# Reshaping a nanobody against a CRM domain protein

The target was a CRM domain-containing protein from Gammaproteobacteria: MAISNEQRKAYRAIGHQLNPIVTIASNGLTEGVIEELNRALDDHELIKIKVSVGDRELKKEVIAEVLKISKAELVQQIGNTALLIRRNPKAKPNLSNLKRL

The starting nanobody, numbered sequentially along its chain, was: QVQLVETGGGLVQTGGSLRLSCKASGRTSGVNTLGWFRQAPGKERDFVAKINTADGGTTYADSVKGRFTISRDNASNMVYLLMNNLKPEDTAVYYCAASLLKLRGPLSVSQVNYWGQGTQVTVSS

Computed backbone of the complex, before any changes:
Amino acid sequence: MAISNEQRKAYRAIGHQLNPIVTIASNGLTEGVIEELNRALDDHELIKIKVSVGDRELKKEVIAEVLKISKAELVQQIGNTALLIRRNPKAKPNLSNLKRL
Amino acid sequence: QVQLVETGGGLVQTGGSLRLSCKASGRTSGVNTLGWFRQAPGKERDFVAKINTADGGTTYADSVKGRFTISRDNASNMVYLLMNNLKPEDTAVYYCAASLLKLRGPLSVSQVNYWGQGTQVTVSS
């Protein structure tokens, strides 16, 4: 399900202030990284990740795979960071980056 | 992009052996898993074996354990499937597969990022 342009703009505004919470590096998408990614999305809904894989085309492929396995949507990609959204109706307000909106 | 080309398929009698080869080329630096699937007529693609490109860890489907061996040559970007004691139920098109994922256990079809075109293996009684 695609997010609207208005939603995307709002998410980008929030995301500007976020620090990366999950890093994907040369070891790639391991079970540990995937578990960490899903936990971060469950808790915070809107997260920033860092993808440091050393090759621009590989970075694009890794981000695409992240979206596929997490079922998150891509809000924005700048350099080595990607802003991801996956809503969770059970997210706690004090953990979600979106509940004060 | 990763290209995978399989060779080594053919007709073999029950109890025989065959070695499949797969040449991986292109942007292979992100590939963390190489493996083999097979598809029998009227069935879906089934996992056969995989090998992790970094640590060499292998996983096999239960139906082929002890009979098949996956191996890899990093220098040539080749992955091999040595198939021993072949049975008629091993008849299938065998596909080389590549994944960006490094997971324990069998690889699912949805976790494969690149496929070869396949090579036919036919085991006659």

All structures and binding effects here were computed rather than measured, and may be mistaken.

## The CDR3 and CDR1 loops

The first candidate changed leucine 101 to glycine and leucine 103 to tyrosine in CDR3. Their original contacts were unknown, because the starting nanobody, the initial template, could not be placed reliably on the target. Together, the replacements reduced predicted binding. Placement stayed uncertain, and neither could be blamed alone.

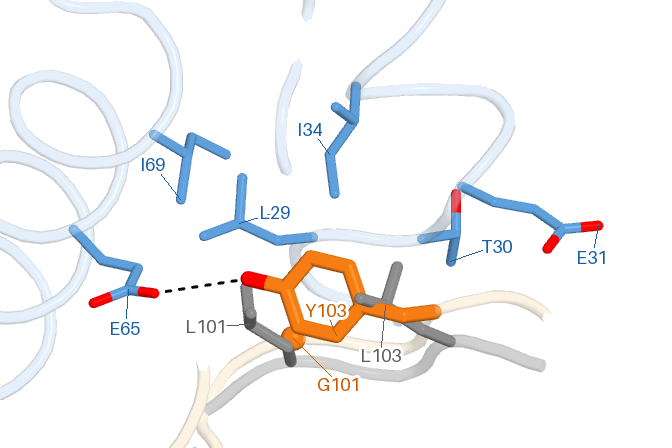
Leucine 101 to glycine and leucine 103 to tyrosine, with old side chains gray, new ones orange, and target residues including Leu29, Glu31 and Glu65 blue. Throughout, dashed lines are the polar contacts of just the one model drawn; the text follows the consensus of the predictions, so the two can differ.

Next came arginine 27 to tyrosine in CDR1, also without known contacts. Of the two designs, the template was the better predicted binder. Neither had a dependable pose to explain why.

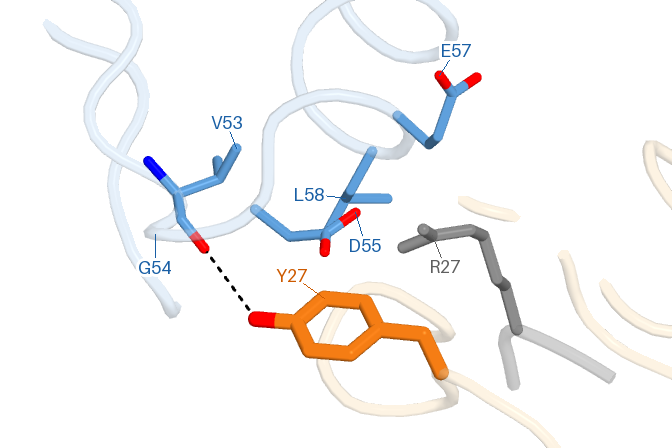
Arginine 27 to tyrosine, with target Gly54, Asp55 and Glu57.

Given leucine 103 to isoleucine, the still unplaced template was expected to bind about the same. Ile103 rested against target Glu31, but the replacement was not kept. The two similarly sized hydrophobic residues were probably interchangeable.

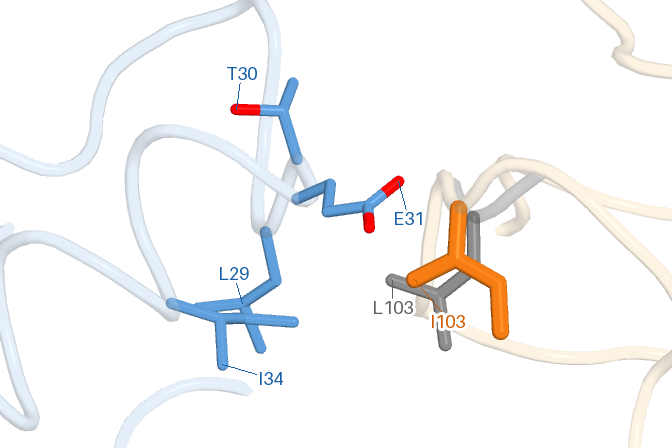
Leucine 103 to isoleucine, with target Glu31 and Ile34.

Changing asparagine 113 to lysine, at another CDR3 position with unknown partners, hardly altered predicted binding. Lys113 lay against target Glu61, but the opposite charges apparently brought no net benefit.

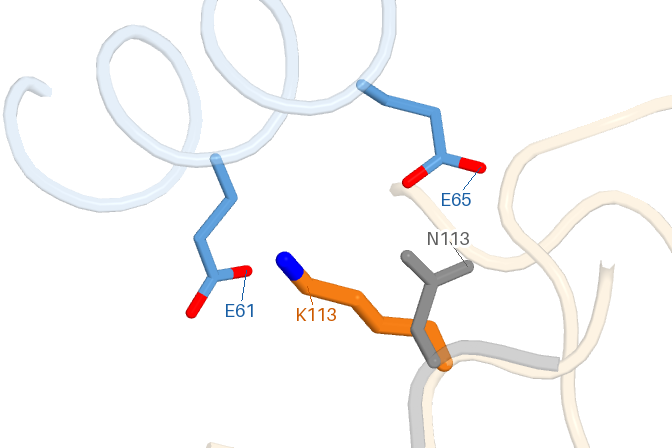
Asparagine 113 to lysine, with target Glu61 and Glu65.

Another candidate changed asparagine 32 to glycine in CDR1, where contacts were likewise undefined. The better predicted binder was the candidate, which became the template. It now had a credible pose, although Gly32 made no lasting target contact. Glycine may have eased crowding or allowed the loop a different shape.

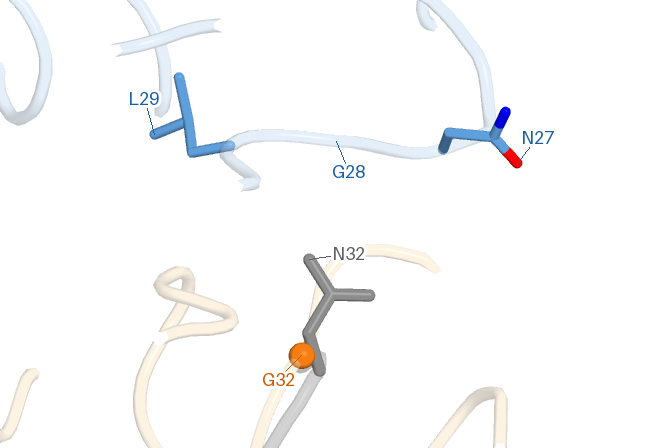
Asparagine 32 to glycine, with target Asn27, Gly28 and Leu29.

## Around the target's Asn27 loop

Threonine 28 to valine was paired with lysine 102 to proline. Thr28 had no steady partner, while Lys102 hydrogen-bonded to the backbone of target Asn27, paired backbone to backbone with Leu29 and touched Thr30. With both replacements, the nanobody was expected to bind far worse. Its pose became uncertain. Proline lacks a backbone amide hydrogen and may have disrupted the pairing, though its effect was not isolated.

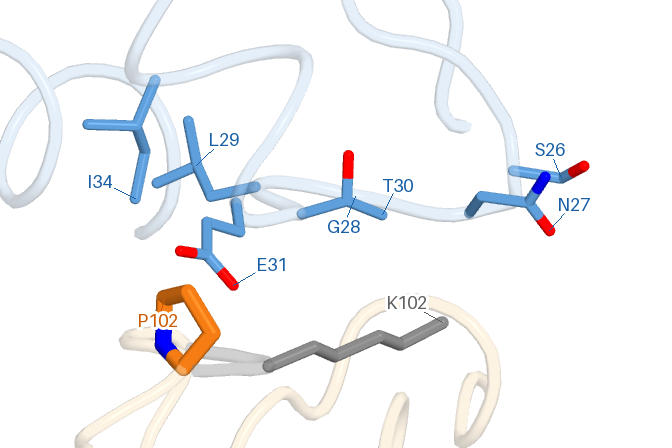
Lysine 102 to proline, with target Asn27, Leu29 and Thr30.

Changing valine 31 to isoleucine, at a CDR1 position with no consistent target contact, left predicted binding about the same. Ile31 found no partner either, so the extra carbon probably went unused.

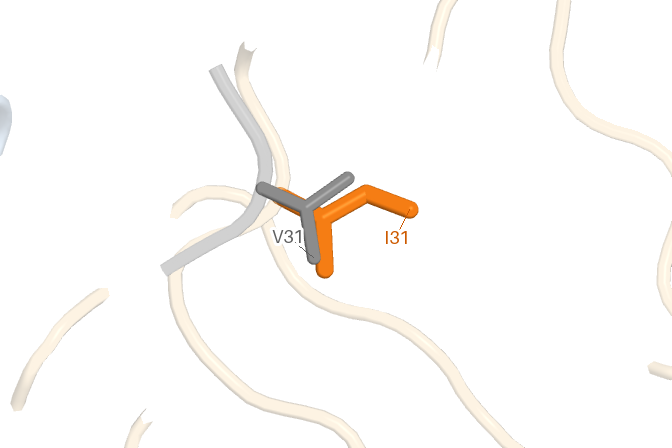
Valine 31 to isoleucine, with no target residue near enough to draw.

## Along the target's Glu65 helix

Serine 110 to aspartate altered a CDR3 residue whose backbone hydrogen-bonded to target Lys68. Neither template nor candidate was clearly the better predicted binder. Asp110 kept the bond, which presumably depended little on the side chain.

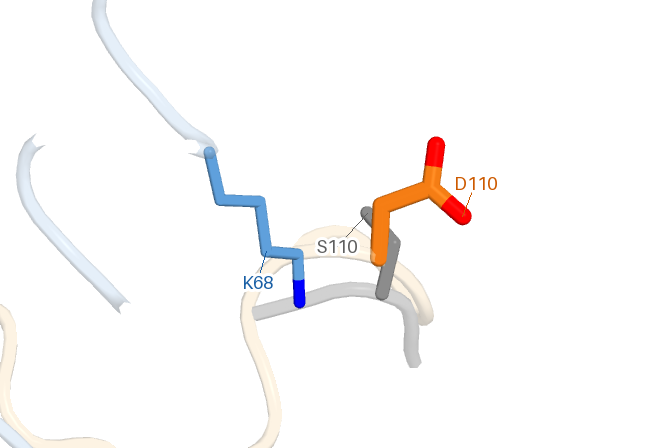
Serine 110 to aspartate, with target Lys68.

Leucine 101 to valine shortened a side chain nestled against target Leu29, Glu65 and Ile69. This nanobody was expected to bind worse, and it had no reliable placement. Valine may have been too short to cover that partly hydrophobic patch.

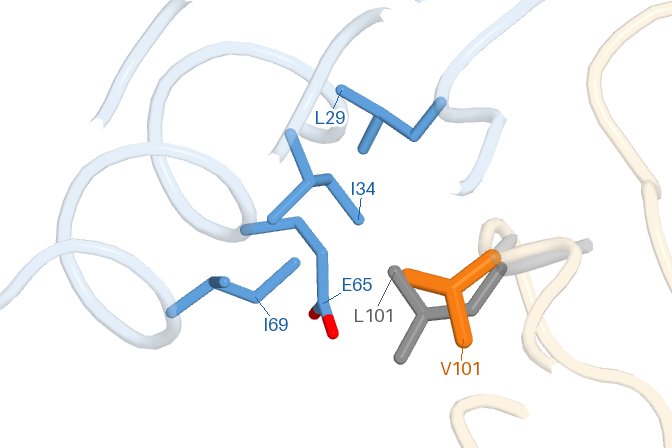
Leucine 101 to valine, with target Leu29, Glu65 and Ile69.

Leucine 100 to lysine put a positive charge where the binder had leaned on target Glu61 and Glu65. The replacement sharply reduced predicted binding, and no clear pose remained. Despite its acidic neighbours, the site probably needed hydrophobic packing: glutamate has a nonpolar stem as well as a charged tip.

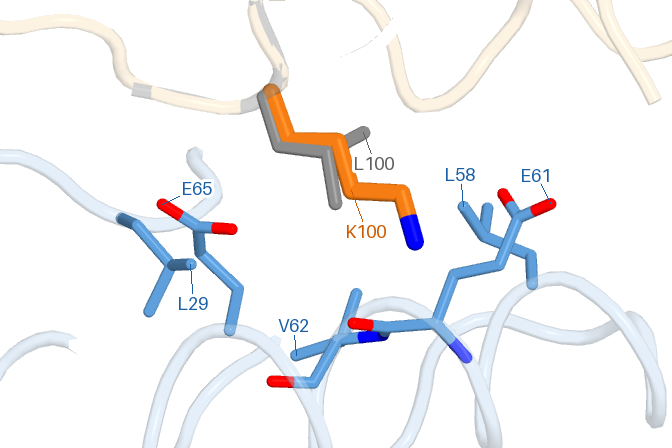
Leucine 100 to lysine, laid onto the template's pose, with target Glu61, Val62 and Glu65.

Serine 110 to glycine removed the side chain from the residue bonded to target Lys68. The predictions favored neither design. That backbone bond survived, again suggesting that the side chain mattered little. Elsewhere, binder Arg104 lost a backbone hydrogen bond to target Glu31 at no evident cost.

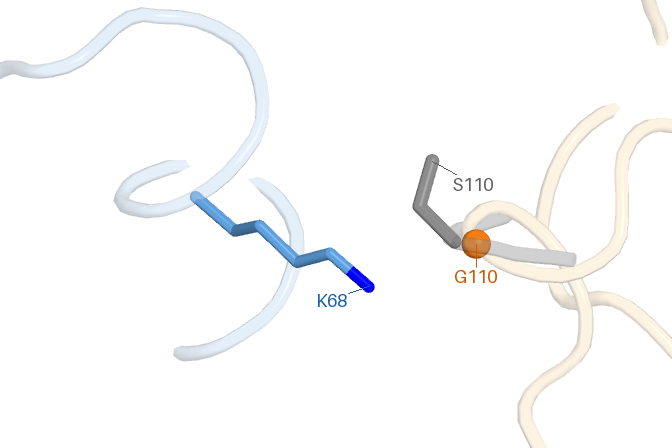
Serine 110 to glycine, with target Lys68.

## Facing target Glu31 and Glu65

Glycine 30 to lysine came with leucine 103 to phenylalanine. Gly30 had only grazed target Leu58, and Leu103 had rested on target Glu31. Given both, the nanobody was expected to bind much worse. It could no longer be placed with confidence, and either bulkier residue might have crowded the interface.

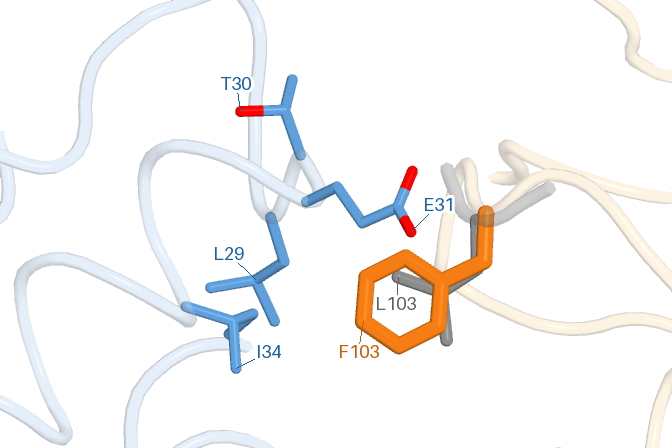
Leucine 103 to phenylalanine, with target Thr30, Glu31 and Ile34.

Lysine 102 to aspartate and arginine 104 to aspartate reversed two charges. Lys102 had held the target's Asn27 loop, while Arg104 made a salt bridge and a backbone hydrogen bond with target Glu31. The pair greatly weakened predicted binding and left the pose unresolved. Repulsion from Glu31 was a plausible cause, but the replacements' shares could not be separated here.

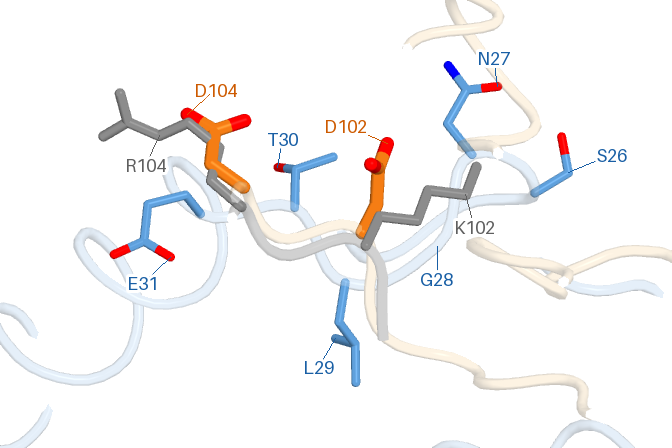
Lysine 102 to aspartate and arginine 104 to aspartate, with target Asn27, Thr30 and Glu31.

Lysine 102 to aspartate was then tried alone, at the same contact with target Asn27, Leu29 and Thr30. The template was by far the better predicted binder, and the candidate lacked a trustworthy pose. This replacement was thus damaging enough by itself, perhaps because aspartate's charged side chain cannot donate a hydrogen bond to a backbone carbonyl.

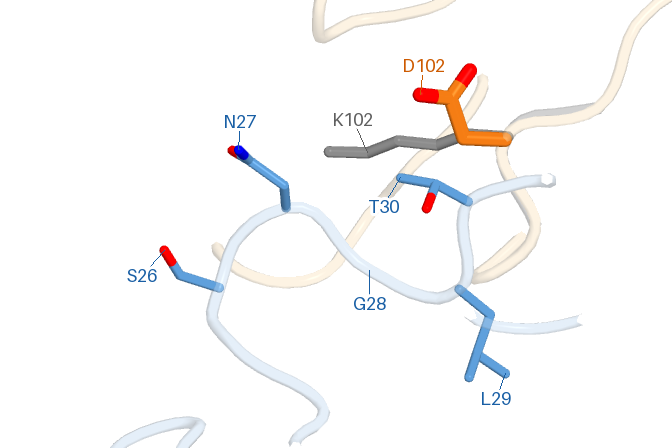
Lysine 102 to aspartate, with target Asn27, Leu29 and Thr30.

Asparagine 113 to tyrosine replaced a hydrogen-bond partner of target Glu65. With it, the nanobody was expected to bind worse. Its placement became doubtful. The rigid ring may have fitted poorly where flexible lysine had been tolerated in the earlier template.

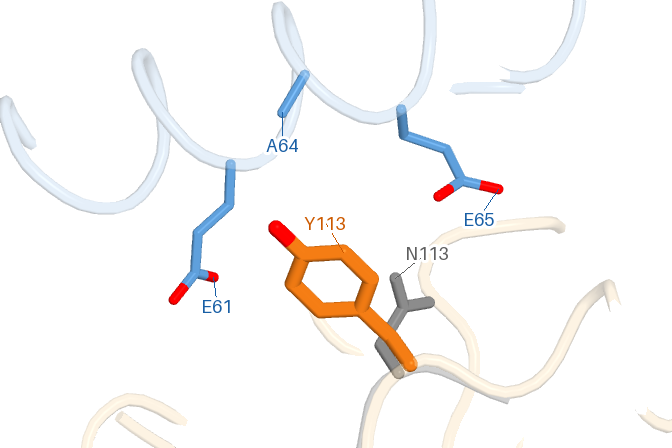
Asparagine 113 to tyrosine, with target Glu61, Ala64 and Glu65.

## CDR2 and the target's Asn27 loop

Alanine 54 to glycine and glycine 57 to serine changed two CDR2 residues with no persistent target contacts. Together they improved predicted binding, and both joined Gly32 in the template. Neither new residue steadily touched the target, so their contacts did not explain the gain, and neither could take sole credit.

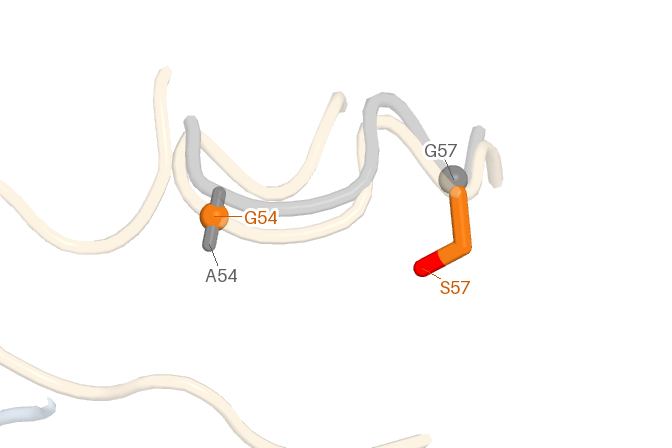
Alanine 54 to glycine and glycine 57 to serine, with no target residue near enough to draw.

Lysine 102 to aspartate returned on this template, where Lys102 retained its contacts and also paired with the backbone of target Glu31. Of the two, the template was predicted to bind far better. The pose was lost again, suggesting that the CDR2 changes had not made an acid acceptable here.

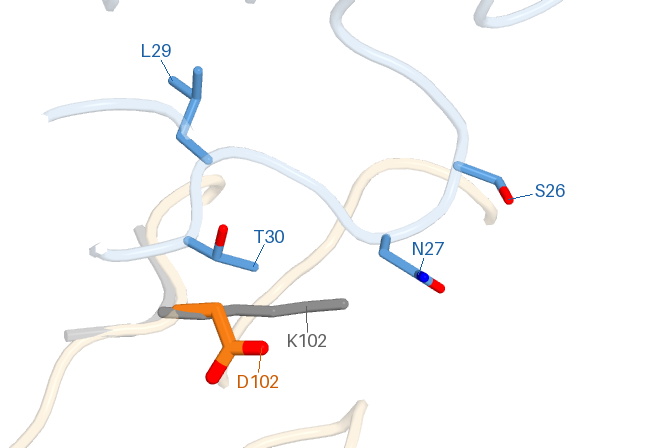
Lysine 102 to aspartate, with target Ser26, Asn27, Leu29 and Thr30.

Lysine 102 to asparagine put a neutral amide at the same contact with target Asn27, Leu29, Thr30 and Glu31. Given this replacement, the nanobody was expected to bind better, and it became the template. Asn102 kept all those contacts except the one with Glu31, suggesting that the position needed a hydrogen-bond donor more than a positive charge.

Shifts elsewhere may have contributed. Binder Ser29 gained a backbone pairing with target Gly54. Binder Arg27 settled against target Gly54 and Asp55, giving up its salt bridge to Asp55 and its contact with Glu57, while binder Leu101 lost touch with target Ile69.

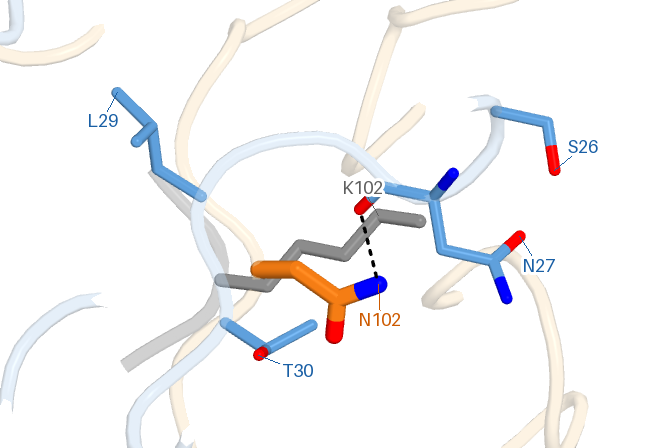
Lysine 102 to asparagine, with target Ser26, Asn27, Leu29 and Thr30.

## The whole interface

The best design carried asparagine 32 to glycine, alanine 54 to glycine, glycine 57 to serine and lysine 102 to asparagine. It had a confidently modelled interface and was predicted to bind far better than the starting nanobody.

Its sequence was: QVQLVETGGGLVQTGGSLRLSCKASGRTSGVGTLGWFRQAPGKERDFVAKINTGDGSTTYADSVKGRFTISRDNASNMVYLLMNNLKPEDTAVYYCAASLLNLRGPLSVSQVNYWGQGTQVTVSS

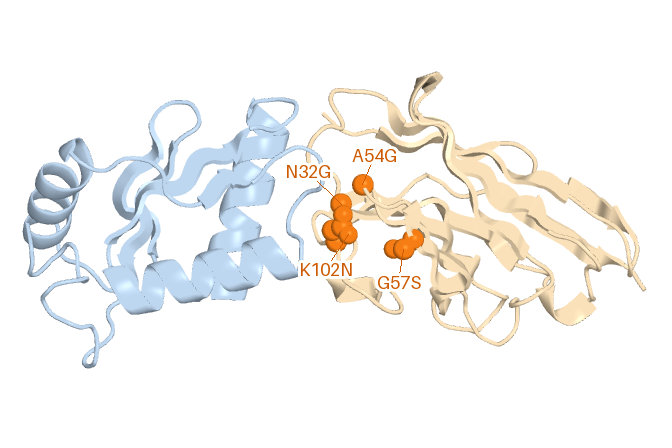
The final complex, with the target pale blue, the binder pale orange and side chains that differ from the start as orange spheres.

The predictions favored an interface carried by binder residues 100 to 104. Leucine suited position 100, against target Glu61, Val62 and Glu65, and position 101, against target Leu29 and Glu65. Position 102 did best with asparagine, a neutral donor to the backbone of target Asn27, while the backbones of 100 and 102 paired with target Leu29. At target Glu31, leucine or isoleucine served at 103, and Arg104 supplied a salt bridge.

Around that core, the predictions favored keeping binder Arg27 beside target Gly54 and Asp55, with glycine at 32 and the Gly54 and Ser57 pair in CDR2. In the final model, binder Thr53 and Gly54 hydrogen-bonded to target Asn27. Binder positions 31 and 110 tolerated the replacements tried. The predictions argued against lysine at 100, a shorter side chain at 101, an acid at 102 and tyrosine at 27 or 113. Proline at 102, aromatic rings at 103 and aspartate at 104 were also suspect, though each was tried only alongside another replacement.